The target is a TIR domain-containing protein from the mussel Dreissena polymorpha, and the sequence shown may be one domain of it.

Target sequence: MFQYDAYLSYDDHETSLVVRTIHTKLEVDSNLRLNIRDRDFPLGDINALNIVEAISSSRKTILLLSRHSLKNKWCRFEINIAIIEAITTNRPVTVIVYVEDIPARFLPKEVSKLLQDSPVLDFPKDTDASQNAFWNSLKDCISR

The binder is a nanobody, and the first incumbent has this sequence: EVQLVESGGGLVQAGGSLRLSCVASGIDPLTHMMAWYRQPPGNERDWVATILYGRLYYADSVKGRFTVSRDNAKNTLYLQMNSLEPEDTATYYCWDDDNRIWGQGTLVTVSS

Modelled complex:
Amino acid sequence: MFQYDAYLSYDDHETSLVVRTIHTKLEVDSNLRLNIRDRDFPLGDINALNIVEAISSSRKTILLLSRHSLKNKWCRFEINIAIIEAITTNRPVTVIVYVEDIPARFLPKEVSKLLQDSPVLDFPKDTDASQNAFWNSLKDCISR
Amino acid sequence: EVQLVESGGGLVQAGGSLRLSCVASGIDPLTHMMAWYRQPPGNERDWVATILYGRLYYADSVKGRFTVSRDNAKNTLYLQMNSLEPEDTATYYCWDDDNRIWGQGTLVTVSS
């Protein structure tokens, strides 16, 4: 039914993490199909139409939250479009992944509300043991 | 039919260099996203490097020592490996992301 299992919302500071780690773990190792703007957007153009199409054609939208993404106007737009998608289609859309610690005072209201209703995961920092649990939880969140 | 064939592996002493090739057939000029992976003996496959359009990404363990390049006229992806260490011993695989296929691999052994 969906063209993609998940759309990834990220700031350019996380592009390396997306291309190297998330792509490997979810697509190469687990055969999921991600929409990754640096690979999948026509001409590489970030615009409202491409974002709306990416979110609507994906089962889930994974929000990679960092201090950079919260200041990025397109990442903020993606959060709002994902909220609208969930309302208009009456389905769970968002999965939240913290790639760094963010004090609650820095979270916009729309993010604070999403934390109450969405799966929230913390990207593992160092150890291989916590990484397996994280990847299994993330794959489970995407499949629902 | 799309096929990837790696070559250039072999035995080399620590500090040496090797150049791996991945020749693609059955695809349009090399696709947007291709990557190198490696599998050390007895271990899981590790990501090494990716080319996405014109951008290059490297694993921390190889950054500064390995370089990815491509020659579209020969439909070939390269991995130049310098300052090789015994930890670089692995079978190296080329990955084509658009077609989701692996090559057969080429063995690199780095001796002390």
């Amino acid at each position: 039914m969906f063209q993609y299992d998940a759309y990834l919302s990220y700031d350019d500071h996380e592009t390396s993490l997306v291309v190297r780690t998330i792509h490997t773990k979810l697509e190469v190792d687990s055969n999921l199909r991600l929409n990754i703007r640096d690979r999948d957007f026509p001409l590489g153009d970030i615009n409202a139409l491409n974002i709306v199409e990416a979110i609507s054609s994906s089962r889930k939208t994974i929000l990679l939250l960092s201090r950079h993404s919260l200041k990025n106007k397109w990442c903020r737009f993606e959060i709002n479009i994902a909220i609208i998608e969930a309302i208009t289609t009456n389905r769970p859309v968002t999965v939240i992944v913290y790639v760094e610690d963010i004090p609650a005072r820095f979270l916009p209201k729309e993010v604070s509300k999403l934390l109450q209703d969405s799966p929230v995961l913390d990207f593992p920092k160092d150890t291989d043991a916590s990484q397996n649990a994280f990847w299994n939880s993330l794959k489970d969140c995407i499949s629902r | 039919e799309v096929q990837l064939v790696e070559s250039g592996g072999g035995l080399v002493q620590a500090g040496g260099s090797l150049r791996l090739s991945c020749v693609a057939s059955g695809i349009d000029p090399l696709t947007h996203m291709m990557a190198w992976y490696r599998q050390p003996p007895g271990n899981e496959r590790d990501w090494v490097a990716t080319i996405l359009y014109g951008r290059l990404y490297y694993a921390d363990s190889v950054k500064g020592r390995f370089t990815v390049s491509r020659d579209n006229a020969k439909n070939t992806l390269y991995l130049q490996m310098n300052s090789l260490e015994p930890e670089d011993t692995a079978t190296y695989y080329c990955w084509d992301d658009d077609n989701r296929i692996w090559g057969q691999g080429t063995l690199v052994t780095v001796s002390s």

The structures and the effects on binding described here are all computed estimates, and none has been tested in the laboratory. Residues are numbered sequentially along each chain as shown.

The first candidate changes tryptophan 95 to methionine. Trp95 lies in CDR3 of the binder, where its broad aromatic side chain packs on Val28, a helix residue of the target. The change is predicted to be strongly harmful, and the incumbent stays. The modeled complex is too uncertain for any contact of Met95 to be read. A likely reason is size: methionine is slimmer than tryptophan and offers less surface to cover Val28.

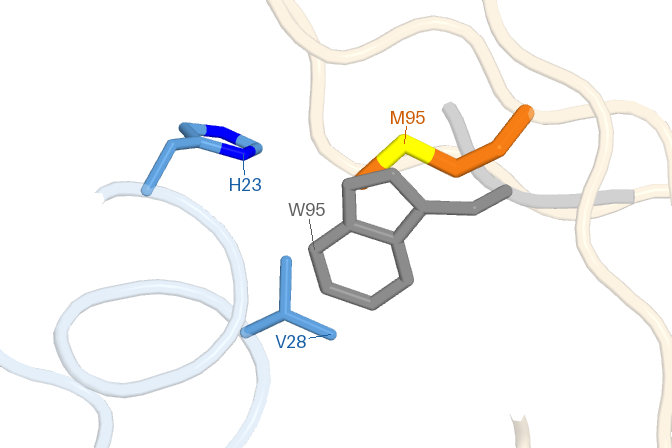
Tryptophan 95 to methionine, with the old side chain in gray, the new one in orange and the target's His23 and Val28 in blue. These views use one predicted model apiece and draw its polar contacts as dashes; a bond that most other predictions lack is treated as absent in the text.

The next candidate makes three changes in CDR2: leucine 52 to lysine, tyrosine 53 to leucine and tyrosine 57 to glutamate. In the incumbent, Leu52 packs on the target's Asp38 and Arg39, Tyr53 hydrogen-bonds to the backbone of Arg39, and Tyr57 packs on Thr15, Ser16 and Val19 along a target helix. The candidate scores far below the incumbent, which is kept. No reliable placement emerges for the three new side chains. Together they remove a greasy contact, a hydrogen-bonding hydroxyl and an aromatic ring, any of which could plausibly matter, but the trial cannot say which does.

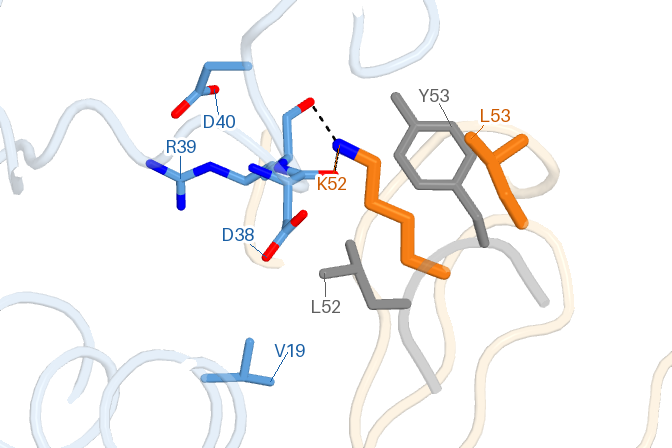
Leucine 52 to lysine and tyrosine 53 to leucine, near the target's Val19, Asp38, Arg39 and Asp40.

Arginine 55 to tyrosine comes next, again in CDR2. Arg55 forms a salt bridge with the target's Asp38, packs on it and hydrogen-bonds to its backbone. This single change is predicted to destabilize the complex severely, so the incumbent is unchanged. The model gives no trustworthy position for Tyr55 against the target. Tyrosine is neutral, so it cannot replace the charge pairing with Asp38, and that loss probably contributes.

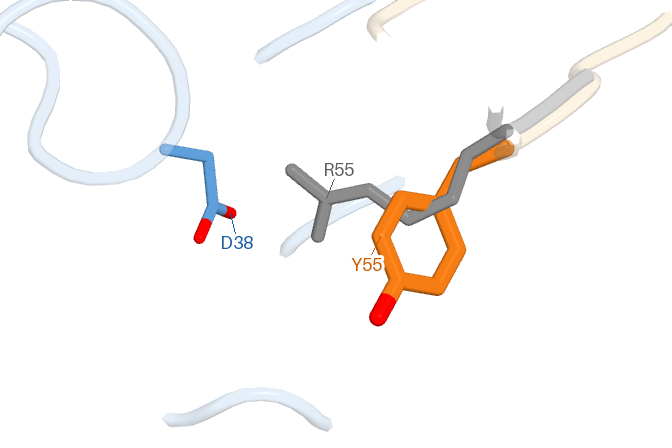
Arginine 55 to tyrosine, beside the target's Asp38.

A further candidate changes tyrosine 57 to proline. Tyr57 is the CDR2 residue that lies against Thr15, Ser16 and Val19 of the target. Here it is altered alone, and the candidate is predicted to bind far more weakly. The incumbent remains. The position of Pro57 at the interface cannot be modeled with confidence. Proline has no aromatic ring to spread over this patch, which may explain the result.

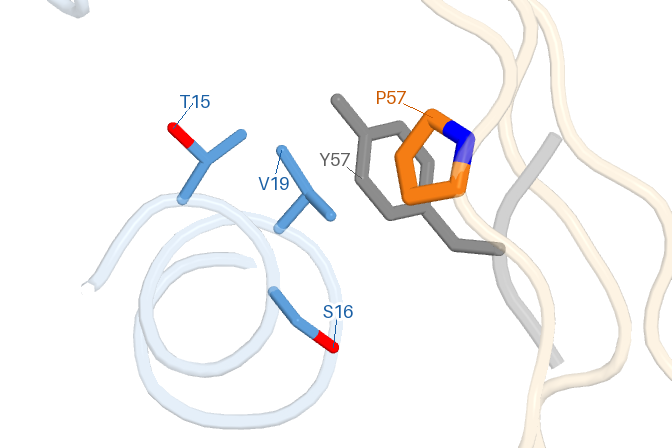
Tyrosine 57 to proline, facing the target's Thr15, Ser16 and Val19.

Three CDR2 positions then change together: leucine 52 to threonine, arginine 55 to glycine and tyrosine 57 to asparagine. The old residues are the ones that pack on Asp38 and Arg39, pair with Asp38, and cover Thr15, Ser16 and Val19 of the target, respectively. The combination is predicted to be strongly harmful and is not carried forward. Its contacts cannot be read reliably. All three replacements are smaller, and one also discards a positive charge, so lost surface and lost pairing are both reasonable suspects that this trial leaves tangled.

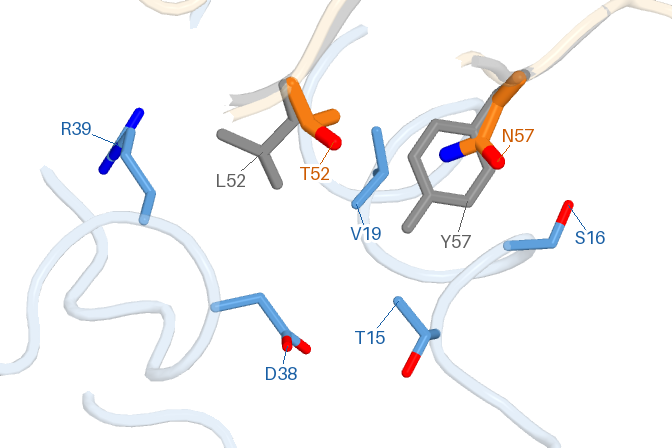
Leucine 52 to threonine and tyrosine 57 to asparagine, laid onto the earlier design's pose, with the target's Thr15, Ser16, Val19, Asp38 and Arg39.

Another CDR2 triple follows: threonine 50 to isoleucine, arginine 55 to lysine and tyrosine 57 to leucine. Thr50 packs on the target's Val19, while Arg55 and Tyr57 make the contacts already described. These replacements are milder on paper, since lysine keeps the positive charge and leucine stays hydrophobic. Even so, the candidate scores far below the incumbent, which holds its place. The model does not settle on a dependable arrangement. Leucine's lack of an aromatic ring is one possible cause, but the three changes cannot be separated.

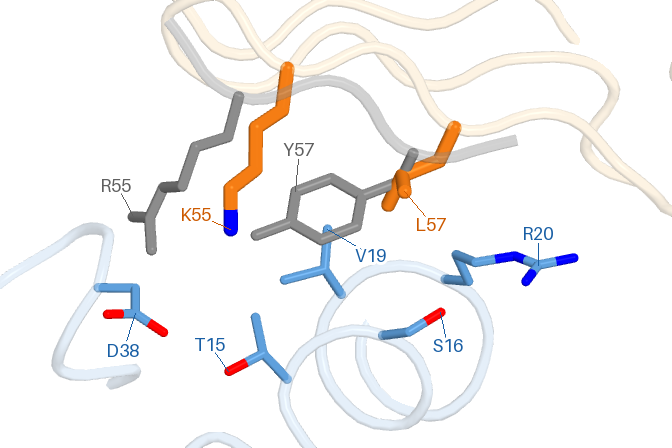
Tyrosine 57 to leucine and arginine 55 to lysine, near the target's Thr15, Ser16, Val19, Arg20 and Asp38.

Tyrosine 58 to valine tests a more peripheral CDR2 position, where the tyrosine only grazes the target's Arg20. The change is predicted to bind far more weakly, and the incumbent is retained. Val58 makes no lasting contact with the target. So slight an original contact does not account for so large an effect, and the interface offers no clear explanation.

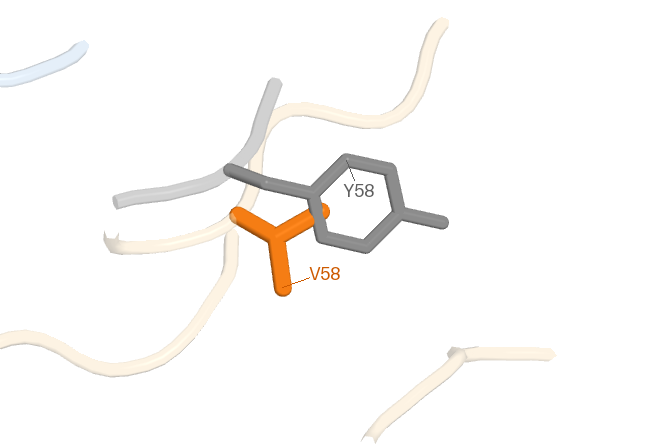
Tyrosine 58 to valine, where no target residue is close enough to be drawn.

Attention moves to CDR3 with arginine 100 to histidine. Arg100 forms a salt bridge with the target's Glu27, hydrogen-bonds to the side chain of Asn31 and to the backbone of Asn31 and Leu32, and packs on Asn31 and Arg33. It does this despite lying near the like charge of Arg33. The candidate is predicted to be harmful, though less drastically than those before it, and the incumbent stands. His100 keeps only a hydrogen bond to Asn31. Histidine is shorter and usually mostly uncharged, which probably explains why the pairing with Glu27 disappears.

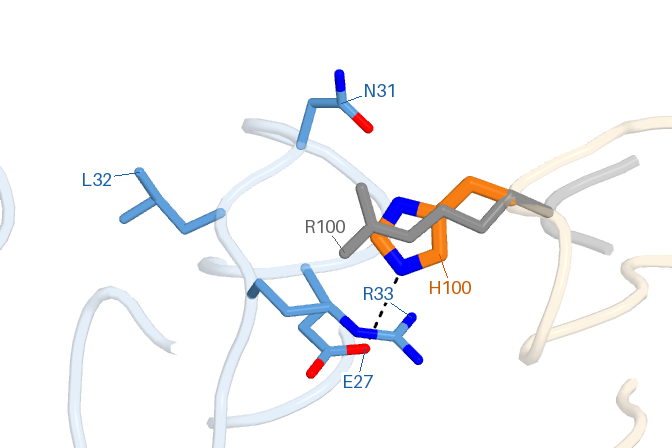
Arginine 100 to histidine, among the target's Glu27, Asn31, Leu32 and Arg33.

In CDR1, methionine 33 changes to tryptophan. Met33 packs on the target's His23 and Arg39. The candidate is predicted to bind more tightly than the incumbent and takes its place, so Trp33 is carried forward. The new side chain still packs on His23 and Arg39 and now also reaches Val19 and Ile36. Tyr53 loses its hydrogen bond to the backbone of Arg39, a cost that the gain appears to outweigh. Tryptophan's larger aromatic surface is the likely source of the benefit.

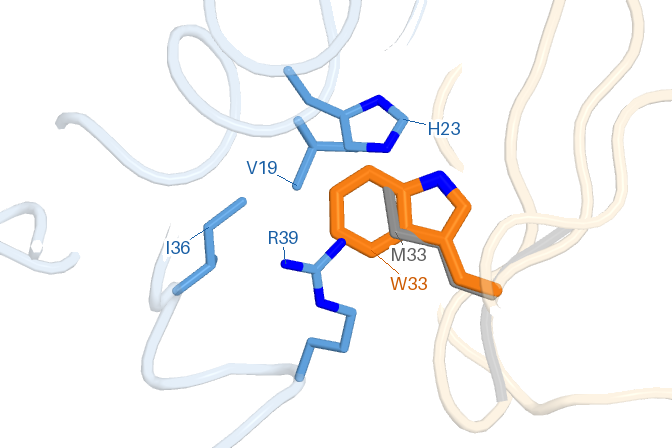
Methionine 33 to tryptophan, with the target's Val19, His23, Ile36 and Arg39.

With Trp33 in place, aspartate 97 changes to threonine. Asp97, in CDR3, forms a salt bridge with the target's Arg39 and both hydrogen-bonds to and packs on His23, although the like charge of Glu27 is nearby. The change is predicted to be strongly harmful, and the incumbent is kept. Thr97 retains the hydrogen bond and the packing on His23 and also packs on Arg39, as does the neighboring Asp98. What is missing is the negative charge opposite Arg39, which is probably the important loss.

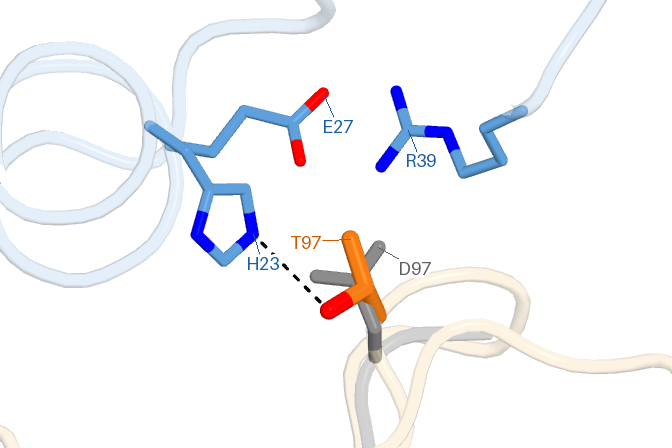
Aspartate 97 to threonine, beside the target's His23, Glu27 and Arg39.

The following candidate changes tyrosine 53 to tryptophan. In the present incumbent this CDR2 residue makes only light contact with the target's Asp38 and Arg39. The candidate scores far below the incumbent and is set aside. Trp53 does gain a hydrogen bond to the backbone of Asp38, so the visible contacts would not suggest such a loss. They leave it unexplained.

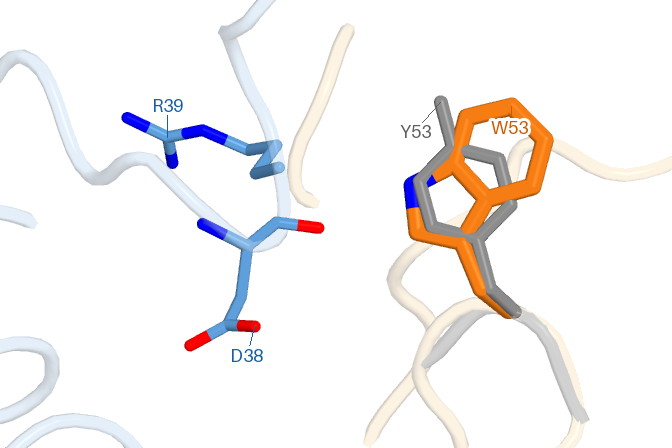
Tyrosine 53 to tryptophan, near the target's Asp38 and Arg39.

Position 95 is revisited with tryptophan 95 to phenylalanine. Trp95 still packs on Val28 of the target, and this replacement keeps an aromatic ring. It is nevertheless predicted to destabilize the complex severely, leaving the incumbent in place. Once more, no firm set of contacts can be read. Phenylalanine is aromatic but smaller, which suggests that the full size of tryptophan matters here, and not aromaticity alone.

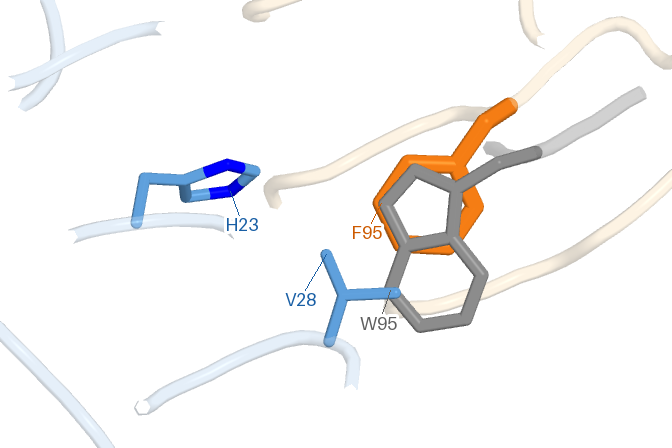
Tryptophan 95 to phenylalanine, near the target's His23 and Val28.

Aspartate 98 to arginine reverses a charge in CDR3. Asp98 has no settled contact with the target in the incumbent. The candidate is predicted to be helpful and becomes the new incumbent, now carrying Arg98 as well as Trp33. Arg98 makes no settled contact either, so the modeled interface does not show where the improvement comes from.

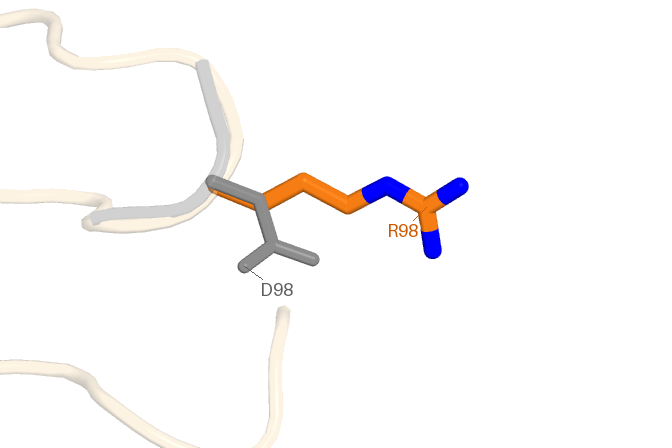
Aspartate 98 to arginine, where no target residue is close enough to be drawn.

Tyrosine 53 to phenylalanine removes a single hydroxyl group. In this incumbent, Tyr53 packs on the target's Arg39. The candidate is predicted to be essentially neutral, and the incumbent is left as it was. Phe53 touches Asp38 and Arg39 only lightly. Tyr53 was making no hydrogen bond to the target here, so it is reasonable that losing the hydroxyl costs little.

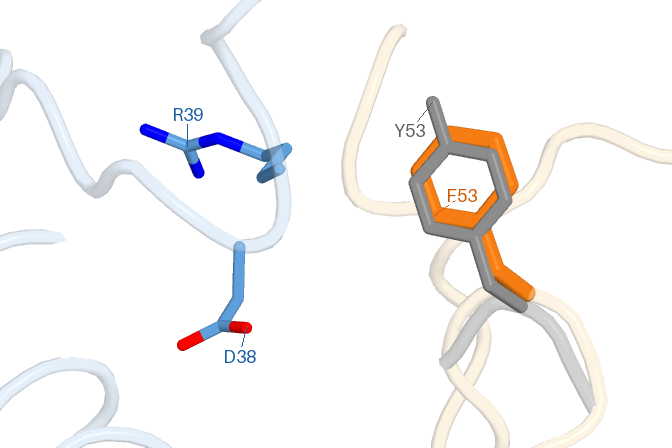
Tyrosine 53 to phenylalanine, near the target's Asp38 and Arg39.

Three CDR3 residues now change at once: tryptophan 95 to valine, aspartate 97 to tryptophan and arginine 100 to leucine. Trp95 packs on the target's Val28, Asp97 pairs with Arg39 and holds His23, and Arg100 pairs with Glu27 while hydrogen-bonding to Asn31 and the backbone of Leu32. The candidate is predicted to bind far more weakly and is not adopted. Val95 finds no stable contact, Trp97 packs on His23 and Val28, and Leu100 just brushes Arg33 and Arg39. Arg55 also loses its salt bridge with Asp38. The loss of charge pairing is a probable factor, though the share of each change is unknown.

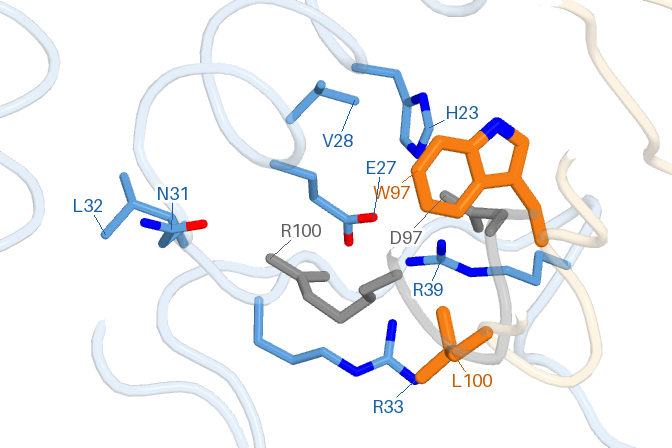
Aspartate 97 to tryptophan and arginine 100 to leucine, among the target's His23, Glu27, Val28, Asn31, Leu32, Arg33 and Arg39.

The next candidate joins one CDR1 change, histidine 32 to isoleucine, to two in CDR2, tyrosine 53 to arginine and tyrosine 57 to phenylalanine. His32 has no steady contact with the target, Tyr53 packs on Arg39, and Tyr57 covers Thr15, Ser16 and Val19. Together the changes are predicted to stabilize the complex, and all three are carried forward in a new incumbent. Ile32 packs on Arg39, Arg53 hydrogen-bonds to the backbone of Asp38, Arg39 and Phe41, and Phe57 keeps the packing of the tyrosine it replaces. The added contacts at 32 and 53 may account for the gain, but the trial does not divide the credit.

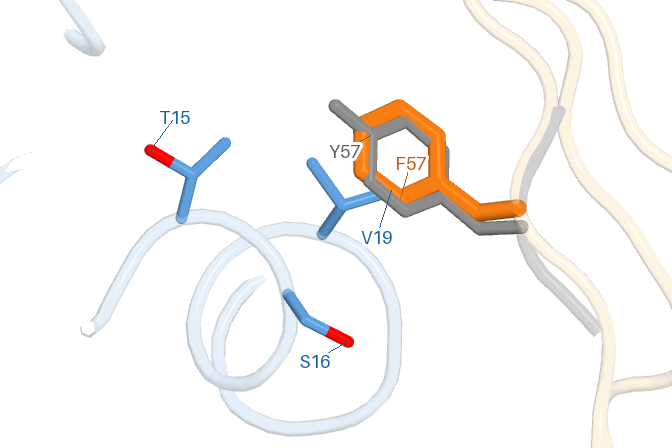
Tyrosine 57 to phenylalanine, against the target's Thr15, Ser16 and Val19.

Tyrosine 58 to arginine returns to the edge of CDR2. In this incumbent, Tyr58 has no steady contact with the target. The candidate scores about level with the incumbent, which is therefore retained. Arg58 makes no steady contact either, in keeping with the flat result, although that does not explain why valine fared so badly here in the earlier background.

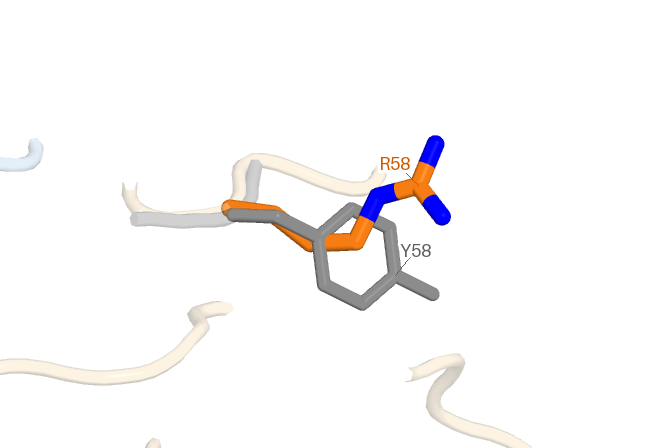
Tyrosine 58 to arginine, where no target residue is close enough to be drawn.

The best design overall is thus the incumbent carrying Ile32, Trp33, Arg53, Phe57 and Arg98, and it is predicted to bind far more tightly than the starting nanobody. Its sequence is: EVQLVESGGGLVQAGGSLRLSCVASGIDPLTIWMAWYRQPPGNERDWVATILRGRLFYADSVKGRFTVSRDNAKNTLYLQMNSLEPEDTATYYCWDDRNRIWGQGTLVTVSS

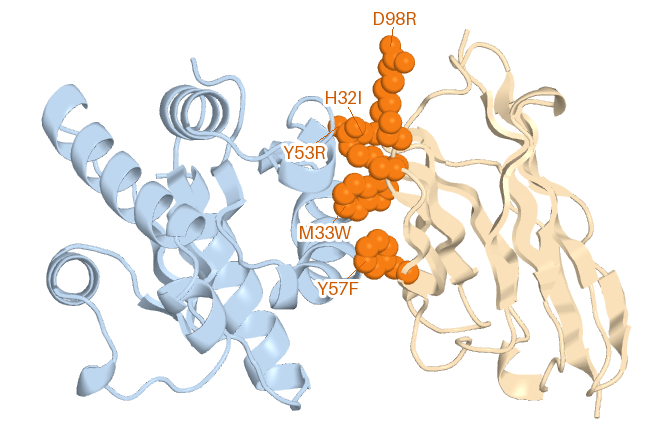
The whole final complex, with the target in pale blue, the binder in pale orange and the side chains that differ from the start as orange spheres.

Taken together, the predictions favor a binder that lays large aromatic side chains on the target's helices and places charges opposite their partners. At binder position 95, they favor tryptophan over Val28: methionine and phenylalanine each fail alone, and valine fails in company. At 33, tryptophan serves better than methionine by covering Val19, His23, Ile36 and Arg39. At 57, an aromatic ring suits Thr15, Ser16 and Val19. Tyrosine and phenylalanine both appear in successful designs, proline fails alone, and glutamate, asparagine and leucine appear only in failed combinations.

Among the charged positions, the predictions favor aspartate at 97, facing Arg39 and His23, and arginine at 100, facing Glu27, Asn31 and Leu32. Neutral or shorter replacements there are best avoided. Arginine at 55 also looks worth keeping, since tyrosine is strongly disfavored, yet its pairing with Asp38 is no longer evident in the final model, so its role is less certain. At 53, arginine can reach the backbone around Asp38 to Phe41, but its benefit was seen only alongside other changes. Phenylalanine is tolerated there and tryptophan is not.

Some lessons stay open. Arginine at 98 helps and valine at 58 hurts without a visible cause at the interface. Tyr37, Trp47, Asp60 and Trp102 also touch the target but were never varied, so keeping them is a cautious choice that these trials have not tested.